Editing a nanobody against HypC

Target, the bacterial probable hydrogenase accessory protein HypC: MCLAIPMRVTKVEGDPDDFTTNQIATVDVDGISKEIRLDIVDHWPSIGDYLIIHAGFAIHSLEPKEAERNLELLRELAASTPDELLYKIP

Starting nanobody: QLQLVESGGGLVQAGGSLRLSCTASGSAYIMGWFRQGPGKEREFVAVIFLDDGITYYVDSVKGRFTISRDNAKNTLYLQMNSLKSEDTAVYYCAAISEDDLSFAYWGKGTRVTVSS

Computed backbone of the complex, before any changes:
Amino acid sequence: MCLAIPMRVTKVEGDPDDFTTNQIATVDVDGISKEIRLDIVDHWPSIGDYLIIHAGFAIHSLEPKEAERNLELLRELAASTPDELLYKIP
Amino acid sequence: QLQLVESGGGLVQAGGSLRLSCTASGSAYIMGWFRQGPGKEREFVAVIFLDDGITYYVDSVKGRFTISRDNAKNTLYLQMNSLKSEDTAVYYCAAISEDDLSFAYWGKGTRVTVSS
């Protein structure tokens, strides 16, 4: 499971079957739009899906339910930080 | 202006191995392998991000194929093990330079045929 924060797709350009097209998704990060390459994504995304991104490239495309599971795992990791082990905090 | 030349393709029996090479004439930021099987669209196989060495693979080749780079020779490799008939394709080396927005540089391809 990748633990990177998923980013929501707001626009999709290009044709998954034609590498000569400009294969780009736009994602929203706190109201800021970023362009993400789709050249190596595992599944072509739809608007409203989420992307796991490395170096400007989408690696995994997640449906909203999958993204929520990813976000829940991230929240669980945050909840299990050293702060829950207060007897060890200097 | 970046030129890519593949080699190492050939005929091999199922279960066999081949190693593909791709020599680059200049610097790249990201390099990878794509393939096109008979009557199929070109598909992603493997990629290496040259600044951090991180690699990704299409699921169908994970555990069987390994992408690597020899920086001194400016050469990309694809080690292909446990080959299956569905791996039969023309394999293309592809690259992105720092000034590009996509895989803009492609080799002419090297043919791999896996017989049963």

The target's site comprises Arg37, His54, Phe57 and Ile59 on strands, and Asp17, Phe19, Asp39, Ile40 and Ala55 in loops. Numbering runs sequentially along each chain, with no antibody scheme, and residues belong to the binder unless marked as the target's. All structures and binding effects here are computed predictions, not laboratory measurements. Each variant is made from and compared with the current lead, initially the starting nanobody.

1. Problem: What does Y29V + D52T + Y56T + F103R do to the interaction? Solution: It loosens the predicted interaction. Beforehand, Tyr29 grazes target Ala55, Asp52 hydrogen-bonds to target His54, Tyr56 rests on target His54 and Ile59, and Phe103 lies against target Asp39 and Ile40. The variant cannot be placed reliably, so lost aromatic packing is only a plausible cause.

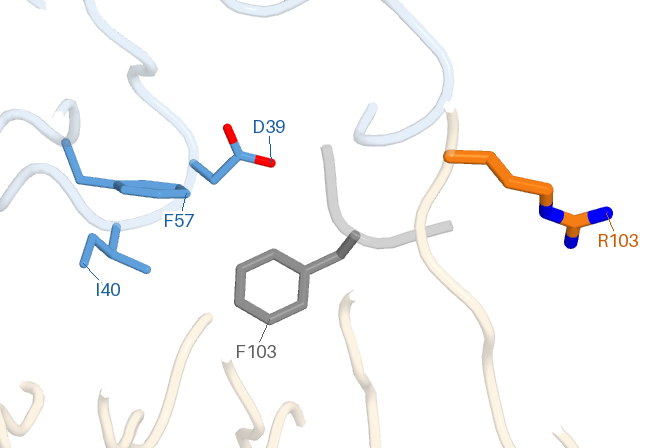
F103R laid onto the earlier pose, with the old side chain gray, the new one orange, and target Asp39, Ile40 and Phe57 blue. These views use one predicted model apiece and draw its polar contacts as dashes; the text counts only contacts that most of the models share.

2. Problem: Does F49N + I54L + Y56L + S102E make the binder stick better? Solution: No, predicted binding worsens. In the current lead, Phe49 nestles among target Ile40, His54, Ala55 and Phe57, Ile54 and Tyr56 meet target His54, and Ser102 skims target Arg37 and Asp39. No dependable pose emerges, but polar asparagine seems ill suited to Phe49's largely hydrophobic surroundings.

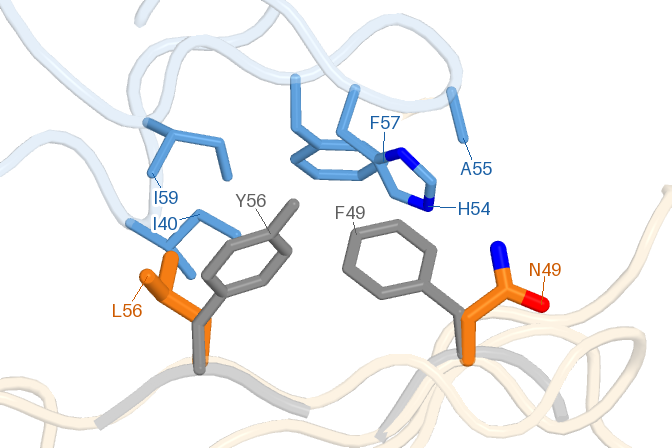
Y56L and F49N laid onto the earlier pose, with target Ile40, His54, Ala55, Phe57 and Ile59.

3. Problem: Does F49I + I96L weaken or strengthen the grip? Solution: It weakens the modelled grip. Phe49 and Ile96 both lean on target Phe57, while their replacements' contacts are uncertain. Both edits preserve hydrophobicity, suggesting that shape also matters at one or both positions.

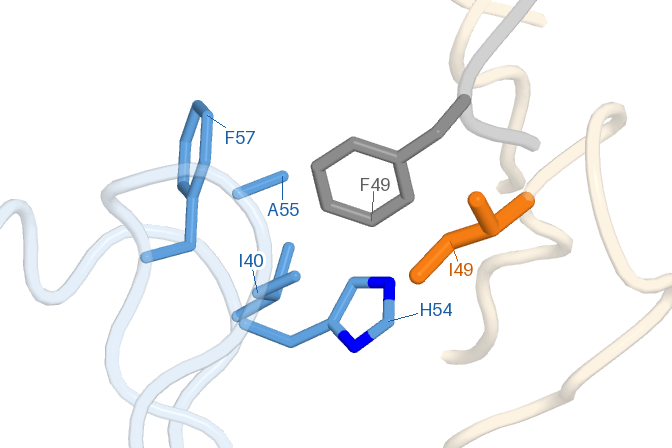
F49I beside target Ile40, His54, Ala55 and Phe57.

4. Problem: Would the I30M + F49I + L101E + F103H variant lose grip? Solution: Yes, its grip is expected to loosen. Besides the Phe49 and Phe103 rings, it replaces Ile30, which touches target Phe57, and Leu101, whose backbone hydrogen-bonds to target Arg37. Reduced hydrophobic contact may be responsible, but there is no trustworthy pose to show it. The starting nanobody remains the current lead.

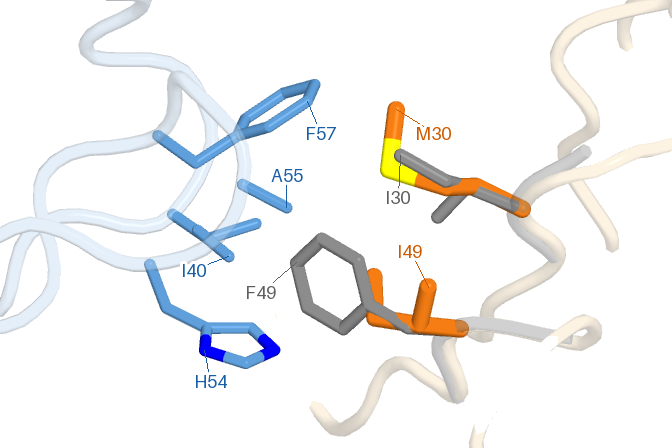
F49I and I30M laid onto the earlier pose, with target Ile40, His54, Ala55 and Phe57.

5. Problem: If A28S + L101G were made, would binding suffer? Solution: No, predicted binding improves. Position 28 has no lasting target contact either way. Position 101 gives up its backbone hydrogen bond to target Arg37 and only brushes that residue and target Phe57. Meanwhile, Phe103 gains contact with target Phe57, and Trp106 with target Phe19, perhaps because the binder settles differently. This variant becomes the current lead.

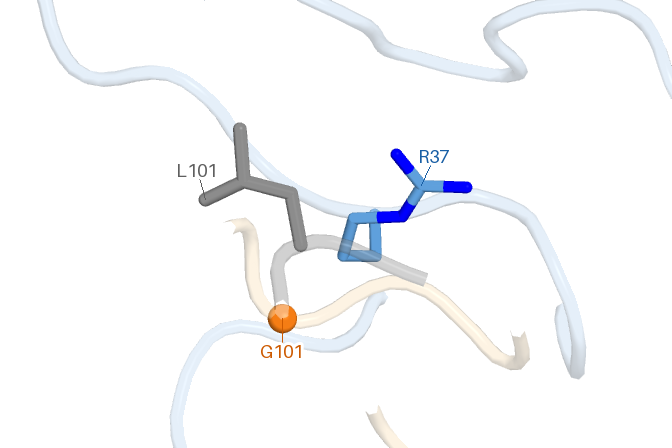
L101G beside target Arg37.

6. Problem: What does I30V + I96V + S102G do to the interaction? Solution: It tightens the computed interaction. Val96 sits against target Phe57, which Ile96 only grazes in the current lead, while Val30 eases away from that ring. Gly102 skims target Arg37 and Asp39, and Phe103 gains a backbone hydrogen bond to the latter, possibly allowed by glycine's flexibility. Although Ile54 and Trp106 lose their packing against the target, this variant becomes the current lead.

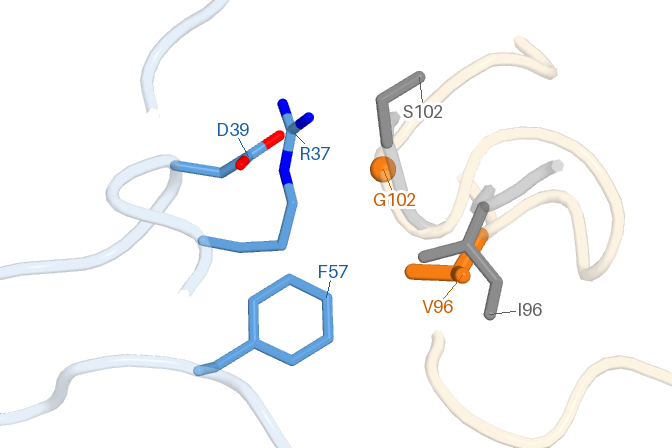
S102G and I96V with target Arg37, Asp39 and Phe57.

7. Problem: Does D52L + G102M make the binder stick better? Solution: No, predicted binding is far worse. Met102 gains packing against target Arg37, but the hydrogen bonds from Asp52 to target His54 and from the Phe103 backbone to target Asp39 disappear. Leucine's side chain cannot hydrogen-bond, and the added packing apparently fails to compensate.

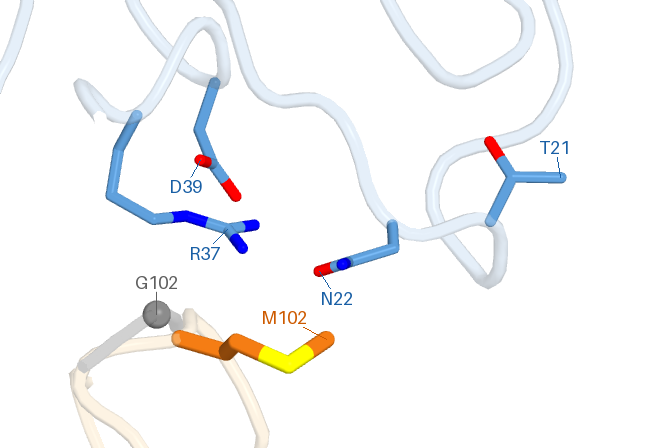
G102M with target Thr21, Asn22, Arg37 and Asp39.

8. Problem: Does F49V + G102N weaken or strengthen the grip? Solution: It greatly weakens the modelled grip. Val49 still meets target His54 and Ala55 but loses the larger ring's reach to target Ile40 and Phe57. Asn102 gains a hydrogen bond to target Arg37, while Phe103 loses its backbone bond to target Asp39. Either edit could account for the decline.

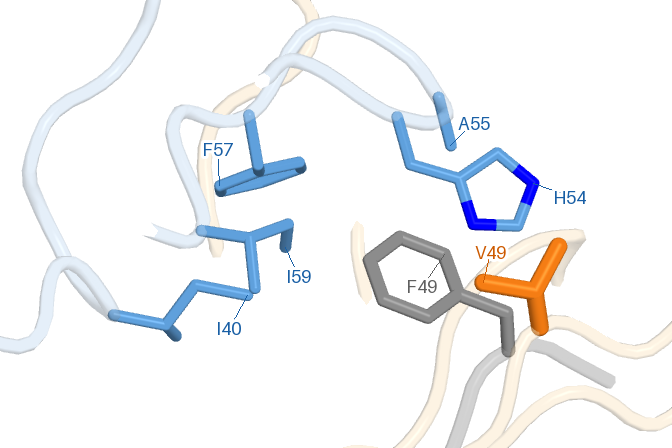
F49V with target Ile40, His54, Ala55, Phe57 and Ile59.

9. Problem: Would the D52P + Y56T + G101W variant lose grip? Solution: Yes, its predicted grip loosens sharply. The edits remove the aspartate that bonds to target His54 and the ring covering target His54 and Ile59, and add bulk near target Arg37. Proline may also distort its loop, though the variant's placement is too uncertain to tell.

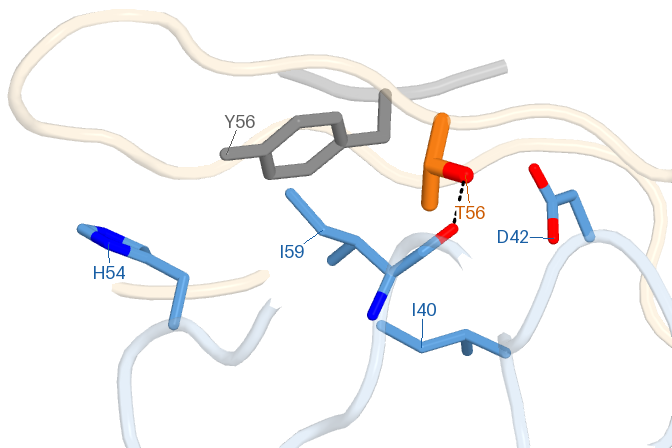
Y56T with target Ile40, Asp42, His54 and Ile59.

10. Problem: If V30I + G101L were made, would binding suffer? Solution: No, it is expected to hold roughly steady. Ile30 regains close contact with target Phe57, while Leu101, like the glycine, only brushes target Arg37. These reversions are either individually mild or offset each other, and neither is carried forward.

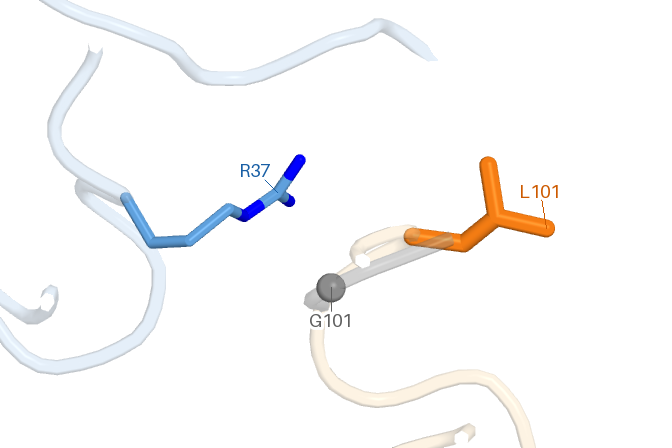
G101L beside target Arg37, with the old binder laid onto the new pose.

11. Problem: What does Y29F + V47A + G101I + G102A do to the interaction? Solution: It loosens the modelled interaction. Position 29 stays off the interface, while Ile101, Ala102 and Trp106 gain packing against target Phe57, Arg37 and Phe19, respectively. However, Ala47 retains little of valine's contact with target Ile40, and Phe103 loses its backbone bond to target Asp39. That bond vanishes with methionine, asparagine or alanine at 102, suggesting that it depends on glycine there.

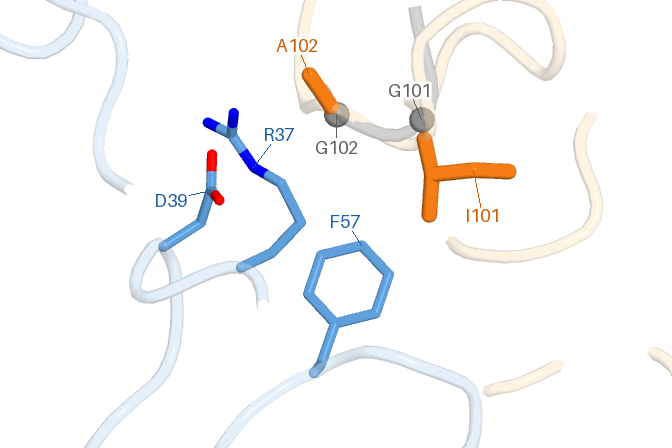
G101I and G102A with target Arg37, Asp39 and Phe57.

12. Problem: Does I54V + A104D make the binder stick better? Solution: No, predicted binding stays about where it is. Val54 fits against target His54, which Ile54 only skims, and position 104 makes no consistent contact either way. The closer fit brings no evident net benefit, and the current lead stands.

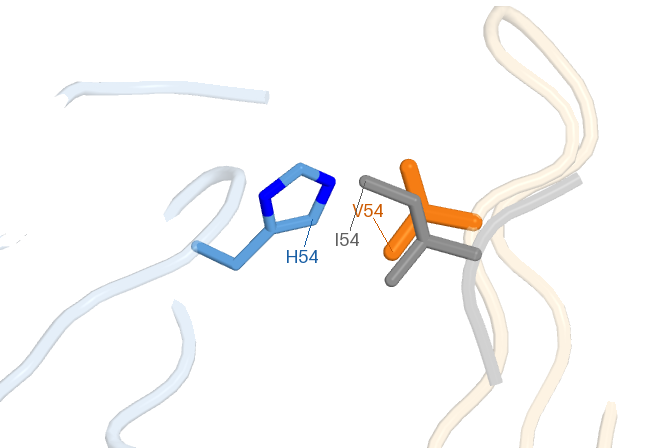
I54V beside target His54.

13. Problem: Does D52L + Y56G + G101K weaken or strengthen the grip? Solution: It weakens the computed grip. Leu52 cannot keep the hydrogen bond to target His54, Gly56 loses tyrosine's packing, and Lys101 merely grazes target Arg37. Asp51 now bonds to target His54 and Phe44 meets target Val41, but Val96 slips from target Phe57, Phe103 loses its backbone bond, and Glu41 nears the like-charged target Asp18. Such scattered changes suggest that the whole interface shifts.

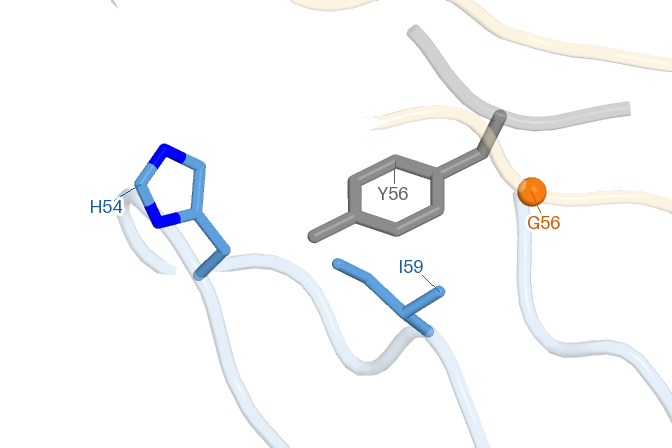
Y56G with target His54 and Ile59.

14. Problem: Would the F49V + D52T + I54N + Y56Q variant lose grip? Solution: Yes, its grip is predicted to loosen greatly. All the replaced residues border target His54, with Asp52 supplying a hydrogen bond and Phe49 and Tyr56 aromatic surfaces. The new contacts cannot be assigned reliably, but dismantling this cluster is a likely cause.

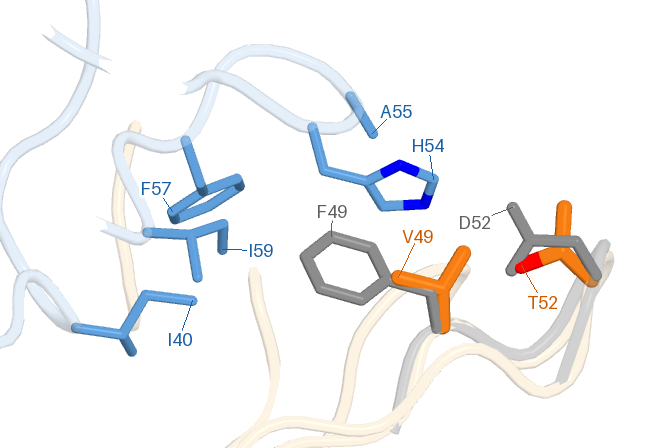
F49V and D52T laid onto the earlier pose, with target Ile40, His54, Ala55, Phe57 and Ile59.

15. Problem: If Y29S + I54V + S97G + D100G were made, would binding suffer? Solution: No, modelled binding improves. Val54 closes in on target His54, and Gly101 gains a backbone hydrogen bond to target Arg37. Positions 29 and 97 still lack stable contacts, and position 100 still skims target Arg37. The added glycines may let the loop turn its backbone toward the arginine, although no edit can be credited alone. This variant becomes the current lead.

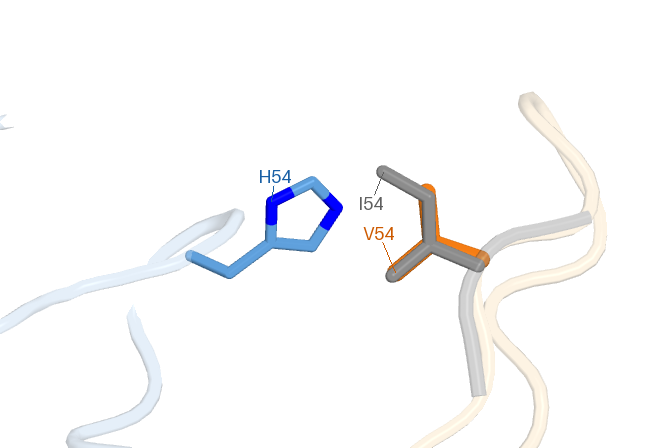
I54V with target His54.

16. Problem: What does Y56G + V96Y + F103M do to the interaction? Solution: It loosens the predicted interaction severely. Gly56 leaves target His54 and Ile59, and Met103 keeps the backbone bond but loses the ring's packing against target Asp39, Ile40 and Phe57. Asp59 also approaches the like-charged target Asp42. Tyr96 adds contact with target Arg37, and Val30 with target Phe57, apparently too little to compensate. The current lead stands.

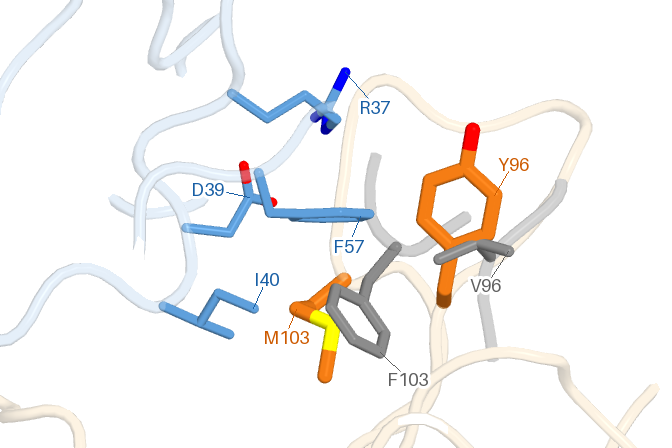
F103M and V96Y with target Arg37, Asp39, Ile40 and Phe57.

The best design overall is variant 15: QLQLVESGGGLVQAGGSLRLSCTASGSSSVMGWFRQGPGKEREFVAVIFLDDGVTYYVDSVKGRFTISRDNAKNTLYLQMNSLKSEDTAVYYCAAVGEDGGGFAYWGKGTRVTVSS

It carries A28S + Y29S + I30V + I54V + I96V + S97G + D100G + L101G + S102G. It is predicted to bind far better than the starting nanobody, with moderate confidence in the modelled interface.

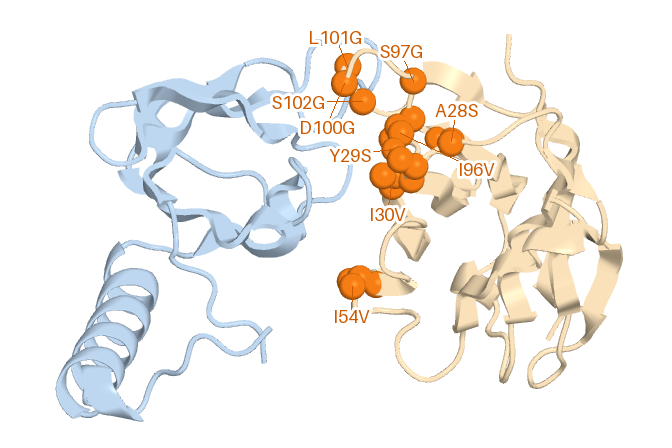
The final complex, with the target pale blue, the binder pale orange and side chains that differ from the start as orange spheres.

What does this target want from a binder? The predictions favor aromatic rings over its hydrophobic patch: Phe49 against target Ile40, His54, Ala55 and Phe57, Tyr56 against target His54 and Ile59, and Phe103 against target Asp39, Ile40 and Phe57. They also favor Asp52 as a hydrogen-bond partner for target His54. Compact hydrophobic side chains fill in, with Val47, Val54 and Val96 meeting target Ile40, His54 and Phe57, respectively. Glu41, Arg42 and Phe44 contact target Asp17, Phe19 and Ile40, respectively, but no variant tests them.

Beside target Arg37 and Asp39, the predictions favor a glycine-rich loop, including Gly102, that hydrogen-bonds through the backbone of Gly101 and Phe103. Position 101 seems more tolerant, accepting leucine alongside Ile30. Because every variant combines edits, these preferences are inferences. They argue against replacing the rings at 49, 56 and 103, removing Asp52, or adding a side chain at 102, even when the variant gains a new contact.